User: The target is an RNA methyltransferase from Bacteroidota, possibly just one domain of it.

Target sequence: MQKLPHNDIVRISPNNLSTTERHPIVLLLDNIRSAHNVGSSLRSADGALIEQVILSGYSPSPDHKSAMKTALGAQDFVPWTQSVDPAQTIRDYKKKGYIIAALEITDSPTQVDELSMSHFPLLLIAGNEVNGVSDEIMNLCDLSIEIPQYGAKQSLNVSVAVGIALFNLVERYRSFAQPNLV

Starting minibinder: ENKIKFYIVEPEELEDFREDYGGENIAAIEIPDPDDLSSEENAAIDEFLSVLAKASGGTGIISLEEFKEIFEEYKDSLAVNVHFLNEDLLQ

Backbone model:
């Protein structure tokens, strides 16, 4: 087998992104300290072709030099906005019919393979590198998604967890919208 | 009134950040690795950053006077260093 050269990898043209139907998933990054984690999450959001990224609280803006280094231009392809009041933003998305999911380790996690079509559209929340999703925000969530850990470390870096969660959610959503290939 | 943009930076980013943004009206807030800080120090940093974000309306842009007032309120409990990249902003 041979690796594909970069120029042979087919992707959606940037000119066509404004008309491309996105997966019905929104990512809210609440109080992320590291611009590297914001940029990496934006790159994952582009790869998963999600609806939008919301940066709330003190999360670095994508114009931060370190965010641009890890996003590698994804900040120009993924819609993103800023929110000063994440709790109000979440309530607004609830009113639109979004299921609100925290990316967190809890005593009652939901596995992605347990989700049905009724769990989309979905707003996924990732929180602070130190404390995760705040208790106030957790109280607004309908469910929590956990990435099971089998090793010695208690958790993953937030941008890594975001990448795994977004692609798992996309694959789950696509299993409803695409013919069964069995 | 002087407006500044504030950015959170890690200690190892600071030199590159100064090179890229030197002379601009920027406050670089240097925050140590959270694993090197107590839970109380981390909580104080999160509160300080949240107050700044709210005061800036989420834009990261704030008056120098208001930034200094907020920083002065918290500085004795914070394990951060603030670097003004435009030296004209230093008293």
């Amino acid at each position: 087998m041979q690796k594909l050269p970069h120029n042979d990898i087919v992707r959606i043209s940037p000119n066509n992104l404004s008309t491309t139907e996105r997966h019905p998933i929104v990512l809210l990054l609440d109080n992320i300290r590291s611009a590297h984690n914001v940029g990496s999450s934006l790159r994952s959001a582009d790869g998963a072709l999600i609806e939008q990224v919301i940066l709330s609280g003190y999360s670095p803006s994508p114009d931060h030099k370190s965010a641009m280094k890890t996003a590698l231009g994804a900040q120009d392809f993924v819609p993103w906005t800023q929110s000063v009041d994440p709790a109000q933003t979440i309530r607004d998305y609830k009113k639109k019919g979004y299921i609100i999911a925290a990316l967190e380790i809890t005593d009652s996690p939901t596995q992605v393979d347990e989700l049905s079509m009724s769990h989309f559209p979905l707003l996924l929340i990732a929180g602070n590198e130190v404390n995760g999703v705040s208790d106030e925000i957790m109280n607004l969530c309908d469910l929590s998604i956990e990435i099971p850990q089998y090793g010695a470390k208690q958790s993953l870096n937030v941008s890594v967890a975001v990448g795994i969660a977004l692609f798992n959610l996309v694959e789950r959503y696509r299993s409803f919208a695409q013919p069964n290939l069995v | 009134e002087n407006k500044i943009k504030f950015y959170i930076v890690e200690p190892e980013e600071l030199e590159d950040f100064r090179e890229d943004y030197g002379g601009e009206n920027i406050a670089a807030i240097e925050i140590p690795d959270p694993d090197d800080l107590s839970s109380e120090e981390n909580a104080a940093i999160d509160e300080f950053l949240s107050v700044l974000a709210k005061a800036s309306g989420g834009t990261g842009i704030i008056s120098l006077e208001e930034f200094k007032e907020i920083f002065e309120e918290y500085k004795d409990s914070l394990a951060v260093n603030v670097h003004f990249l435009n030296e004209d902003l230093l008293q």

Model: The structures and outcomes discussed here are a model's predictions, plausible but never measured.

User: Would the binder edits E13->D and I31->V be a gain or a loss for binding?

Model: A predicted gain, so this design becomes the reference. In the binder's first helix, the shorter D13 still packs against and hydrogen-bonds to target H36, but drops the bond to S66. Loop residue 31 only grazes target R33 either way. Elsewhere, binder I8 gains packing on target Y58, while binder Y21 and A53 lose contacts. The new packing may help, but neither edit can be credited alone.

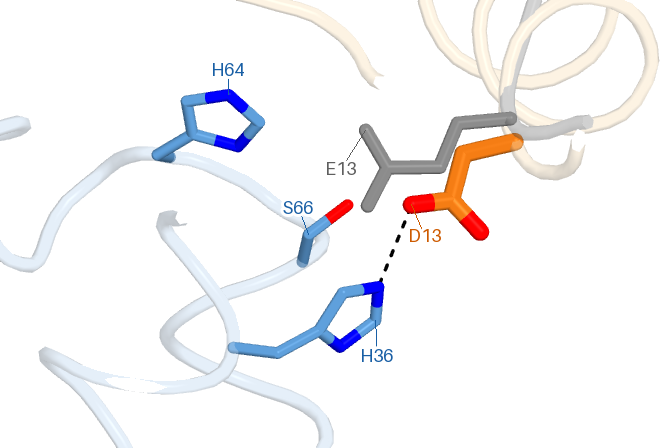
E13->D near target H36, H64 and S66, with the old side chain gray, the new one orange and target residues blue. Here and below, any dashes link polar atoms that lie close in one sampled model; the text follows the consensus of the predictions, so the two can differ.

User: Where does a design with Y21->W and D46->T stand?

Model: Far behind the reference, as modelled. In the first helix, W21 loses the tyrosine's packing on target K65 and hydrogen bond to the D63 backbone. In the second, the neutral T46 gives up a salt bridge to target R33 and a hydrogen bond to Y58. Either loss could be costly.

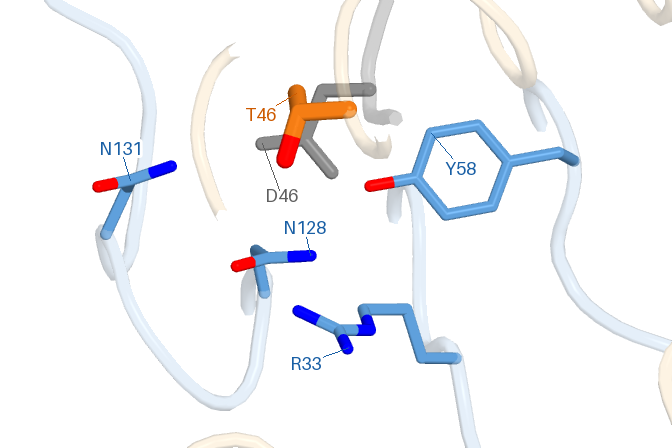
D46->T with target R33, Y58, N128 and N131.

User: What would you expect from L49->Y and A53->M?

Model: Expect much weaker binding. Both second-helix positions still pack on target Y58, but the binder's G58 loses its backbone hydrogen bond to target Q82. The bulkier side chains may nudge the neighboring loop away.

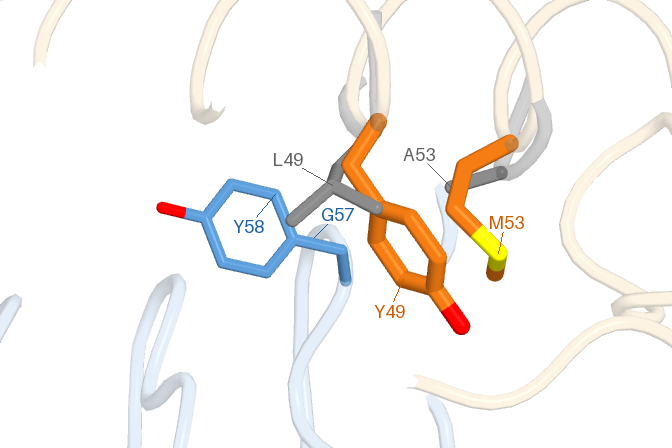
L49->Y and A53->M with target G57 and Y58.

User: Would I8->F with D13->S bind less well than the reference?

Model: Yes, far less well in the prediction. On the binder's first strand, F8 retains the packing on target Y58 and the backbone hydrogen bond to H64. S13, however, loses its hold on target H36. That suggests serine is too small here, though the phenylalanine may share the blame.

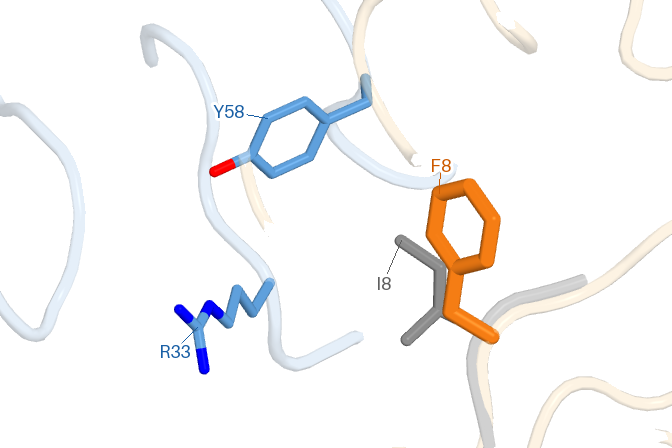
I8->F with target R33 and Y58.

User: Are E10->Y and P34->A a gain or a loss?

Model: A large predicted loss. Both sit in binder loops. Y10 rests against target S34 without the glutamate's hydrogen bond, and A34 only brushes target V130, where the proline ring made a nonpolar contact. Binder D13 also stops packing on target H36.

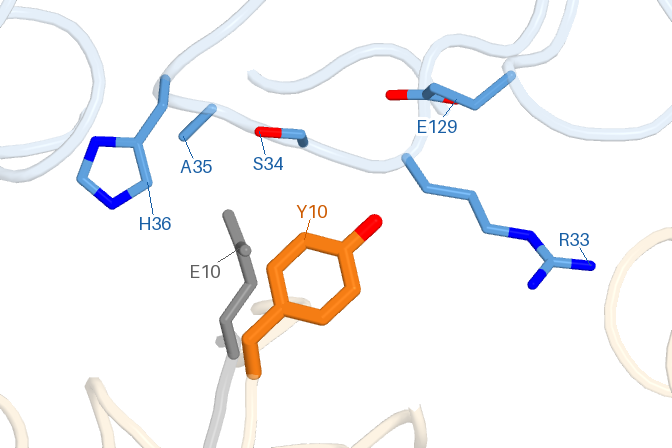
E10->Y with target R33, S34, A35, H36 and E129.

User: How does I8->V with E10->Q compare with the reference?

Model: It is predicted to fall far behind. The smaller V8 loses the packing on target Y58 and the backbone bond to H64. Q10 touches target S34 but forms no hydrogen bond, perhaps because an amide is a weaker acceptor than a carboxylate.

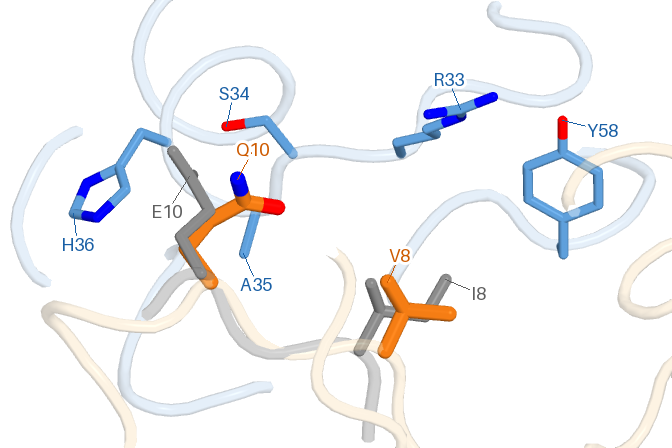
I8->V and E10->Q with target R33, S34, A35, H36 and Y58.

User: What should I expect from L49->P and A53->P?

Model: Expect binding to weaken sharply. The model finds no reliable placement for this binder. Proline lacks the backbone NH that a helix needs, so these edits probably distort the stretch that lies against target Y58.

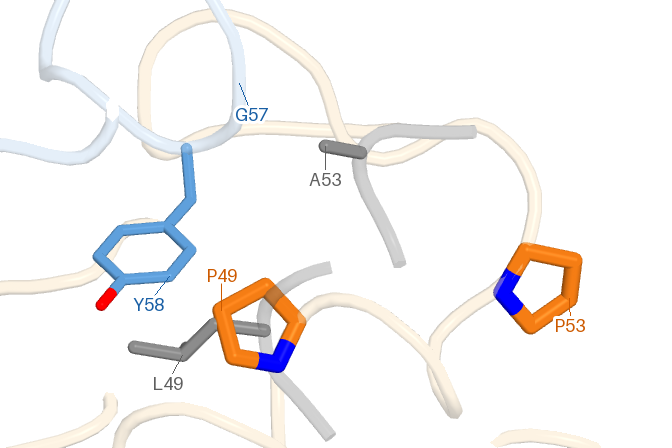
L49->P and A53->P with target G57 and Y58.

User: Would Y21->D with N42->S bind less well?

Model: Yes, the prediction is weaker. D21 has no lasting contact with the target. In the second helix, S42 keeps the asparagine's hydrogen bonds to target R33 but not its packing on V130, and binder I45 comes off R33. A new salt bridge from binder D13 to target K69 apparently does not compensate.

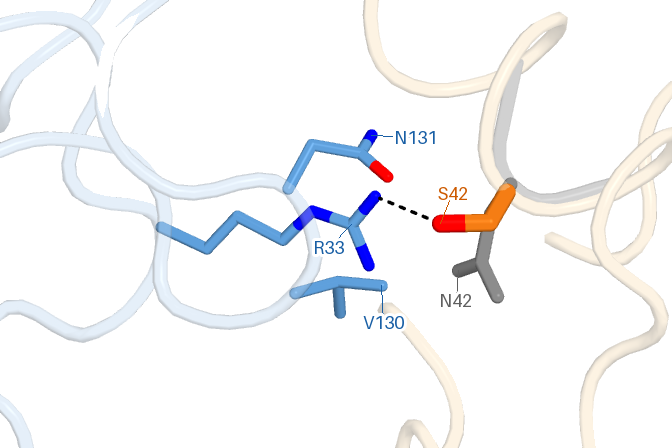
N42->S with target R33, V130 and N131.

User: Is D13->L with L49->T a gain or a loss?

Model: A heavy loss in the model, which cannot dock this design with confidence. The leucine side chain cannot hydrogen-bond to target H36, and threonine offers Y58 less nonpolar surface, but those explanations are only inferences.

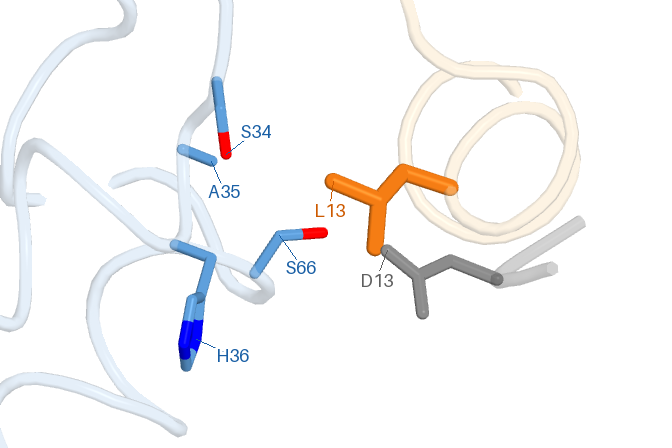
D13->L with target S34, A35, H36 and S66.

User: Where do K5->R and F17->Y leave the binder?

Model: Behind the reference in predicted binding. On the first strand, R5 loses the lysine's faint contact with target S61 and D63. In the first helix, Y17 still packs on target H64 and adds hydrogen bonds to H64 and S66. Binder D20 gains a salt bridge to target K65, while D13 stops packing on H36. These contacts do not clearly explain the decline.

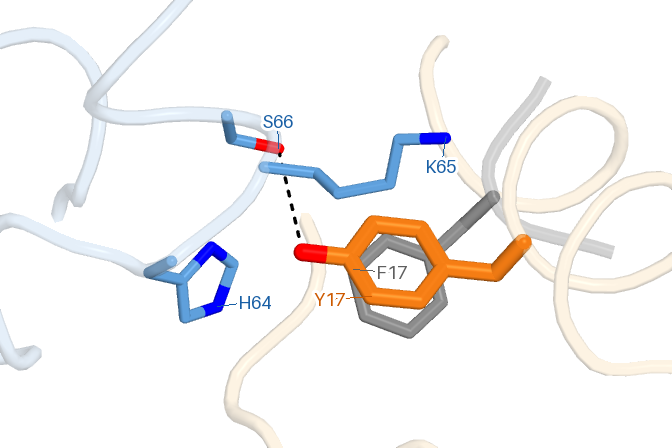
F17->Y with target H64, K65 and S66.

User: What would you expect with I8->A and E10->F?

Model: Much weaker binding is likely, and no trustworthy binding arrangement emerges. Alanine is presumably too short to reach target Y58, and phenylalanine has no polar group for target S34.

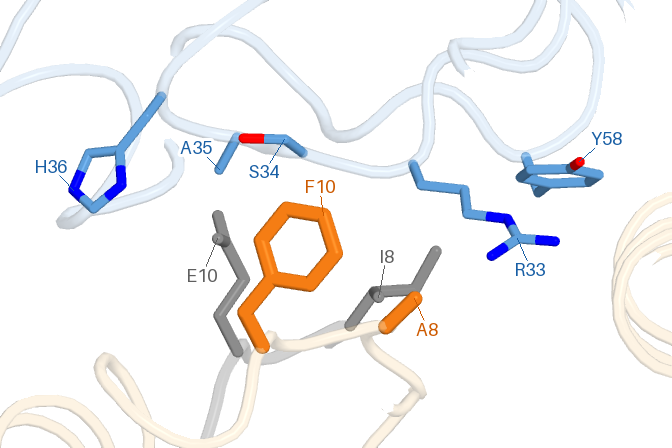
I8->A and E10->F with target R33, S34, A35, H36 and Y58.

User: Would V9->I with E24->K bind less well?

Model: No, it is predicted to bind better, and it becomes the reference. Strand residue 9 only skims target H64 before and after, and loop residue 24 stays clear of the target. Yet binder F17 now packs on target K65, and binder D20 forms a salt bridge to it. The effect seems indirect, perhaps a resettling of the first helix, and could come from either edit.

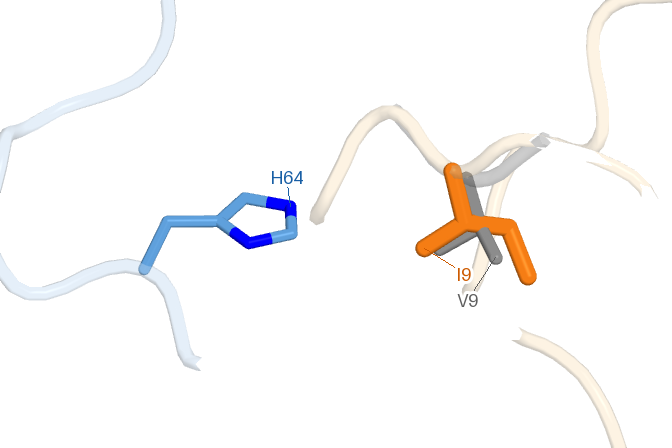
V9->I with target H64.

User: Would Y21->Q and L49->F be a gain or a loss?

Model: A large computed loss. Binder Y21 only grazes target K65 in this reference, and Q21 has no stable contact. F49 still lies on target Y58, but binder F17 loses its packing on target H64 and K65. Y21 may help support F17, or the larger F49 may shift the binder.

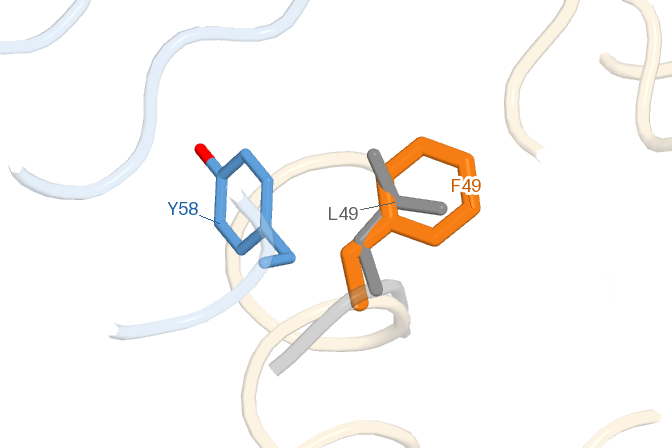
L49->F with target Y58.

User: Where does D20->E with N42->S stand?

Model: Behind the reference, by prediction. E20 preserves the packing and salt bridge with target K65. S42 again keeps its hydrogen bonds to target R33 but loses V130, and binder I45 again leaves R33. The repetition points toward the serine, although it never appears alone.

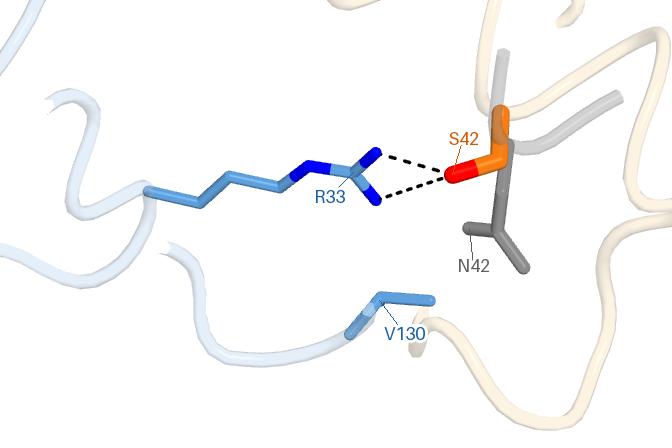
N42->S with target R33 and V130.

User: What would you expect from I8->M and E10->Q?

Model: Expect far weaker binding. M8 keeps the backbone bond to target H64 and extends its packing from Y58 to R33 and P60. Q10 again fails to hydrogen-bond to target S34. That loss may outweigh the added packing, or the flexible methionine may itself fit poorly.

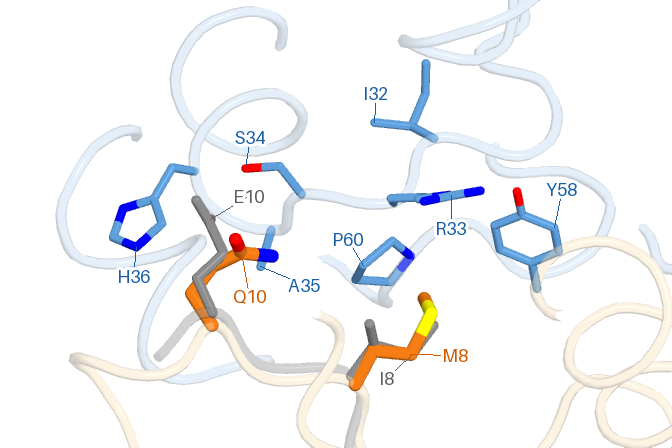
I8->M and E10->Q with target I32, R33, S34, A35, H36, Y58 and P60.

User: Which design is best overall?

Model: The one carrying V9->I, E13->D, E24->K and I31->V. It is predicted to bind far better than the start, with a confidently modelled interface.

Its sequence: ENKIKFYIIEPEDLEDFREDYGGKNIAAIEVPDPDDLSSEENAAIDEFLSVLAKASGGTGIISLEEFKEIFEEYKDSLAVNVHFLNEDLLQ

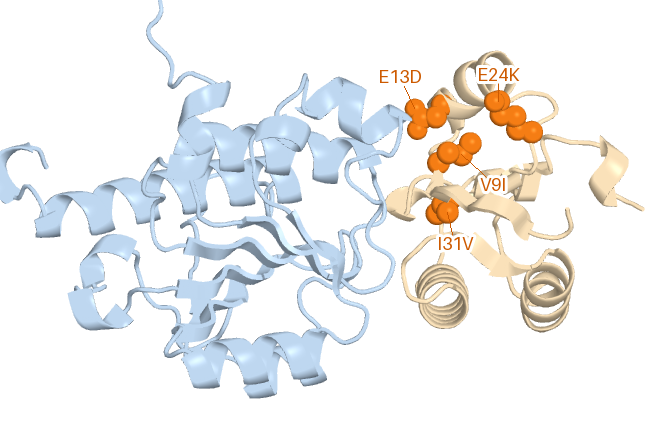
The whole final complex, with the target pale blue, the binder pale orange and the side chains that differ from the start as orange spheres.

User: What does this target want from a binder?

Model: The predictions favor modestly sized nonpolar side chains around target Y58, supplied by binder I8, L49 and A53. They also favor well-placed acids: binder E10 for target S34, D13 for H36 and S66, D16 for K69, D20 for K65, and D46 for R33 and Y58.

The binder's aromatic Y7 and F17 cover target H64, with F17 also reaching K65. Binder N42 and I45 hold target R33, while N42 and P34 pack on V130. Backbone hydrogen bonds join binder I8 to target H64 and binder G58 to target Q82.

The predictions argue against removing the acids at binder positions 10, 13 and 46, replacing I8, Y21 or L49, shortening N42, or putting proline in the second helix. Because the edits come in pairs, each warning about a single position is an inference. Extra contacts alone do not ensure better predicted binding, and conservative edits at the edge of the interface may help.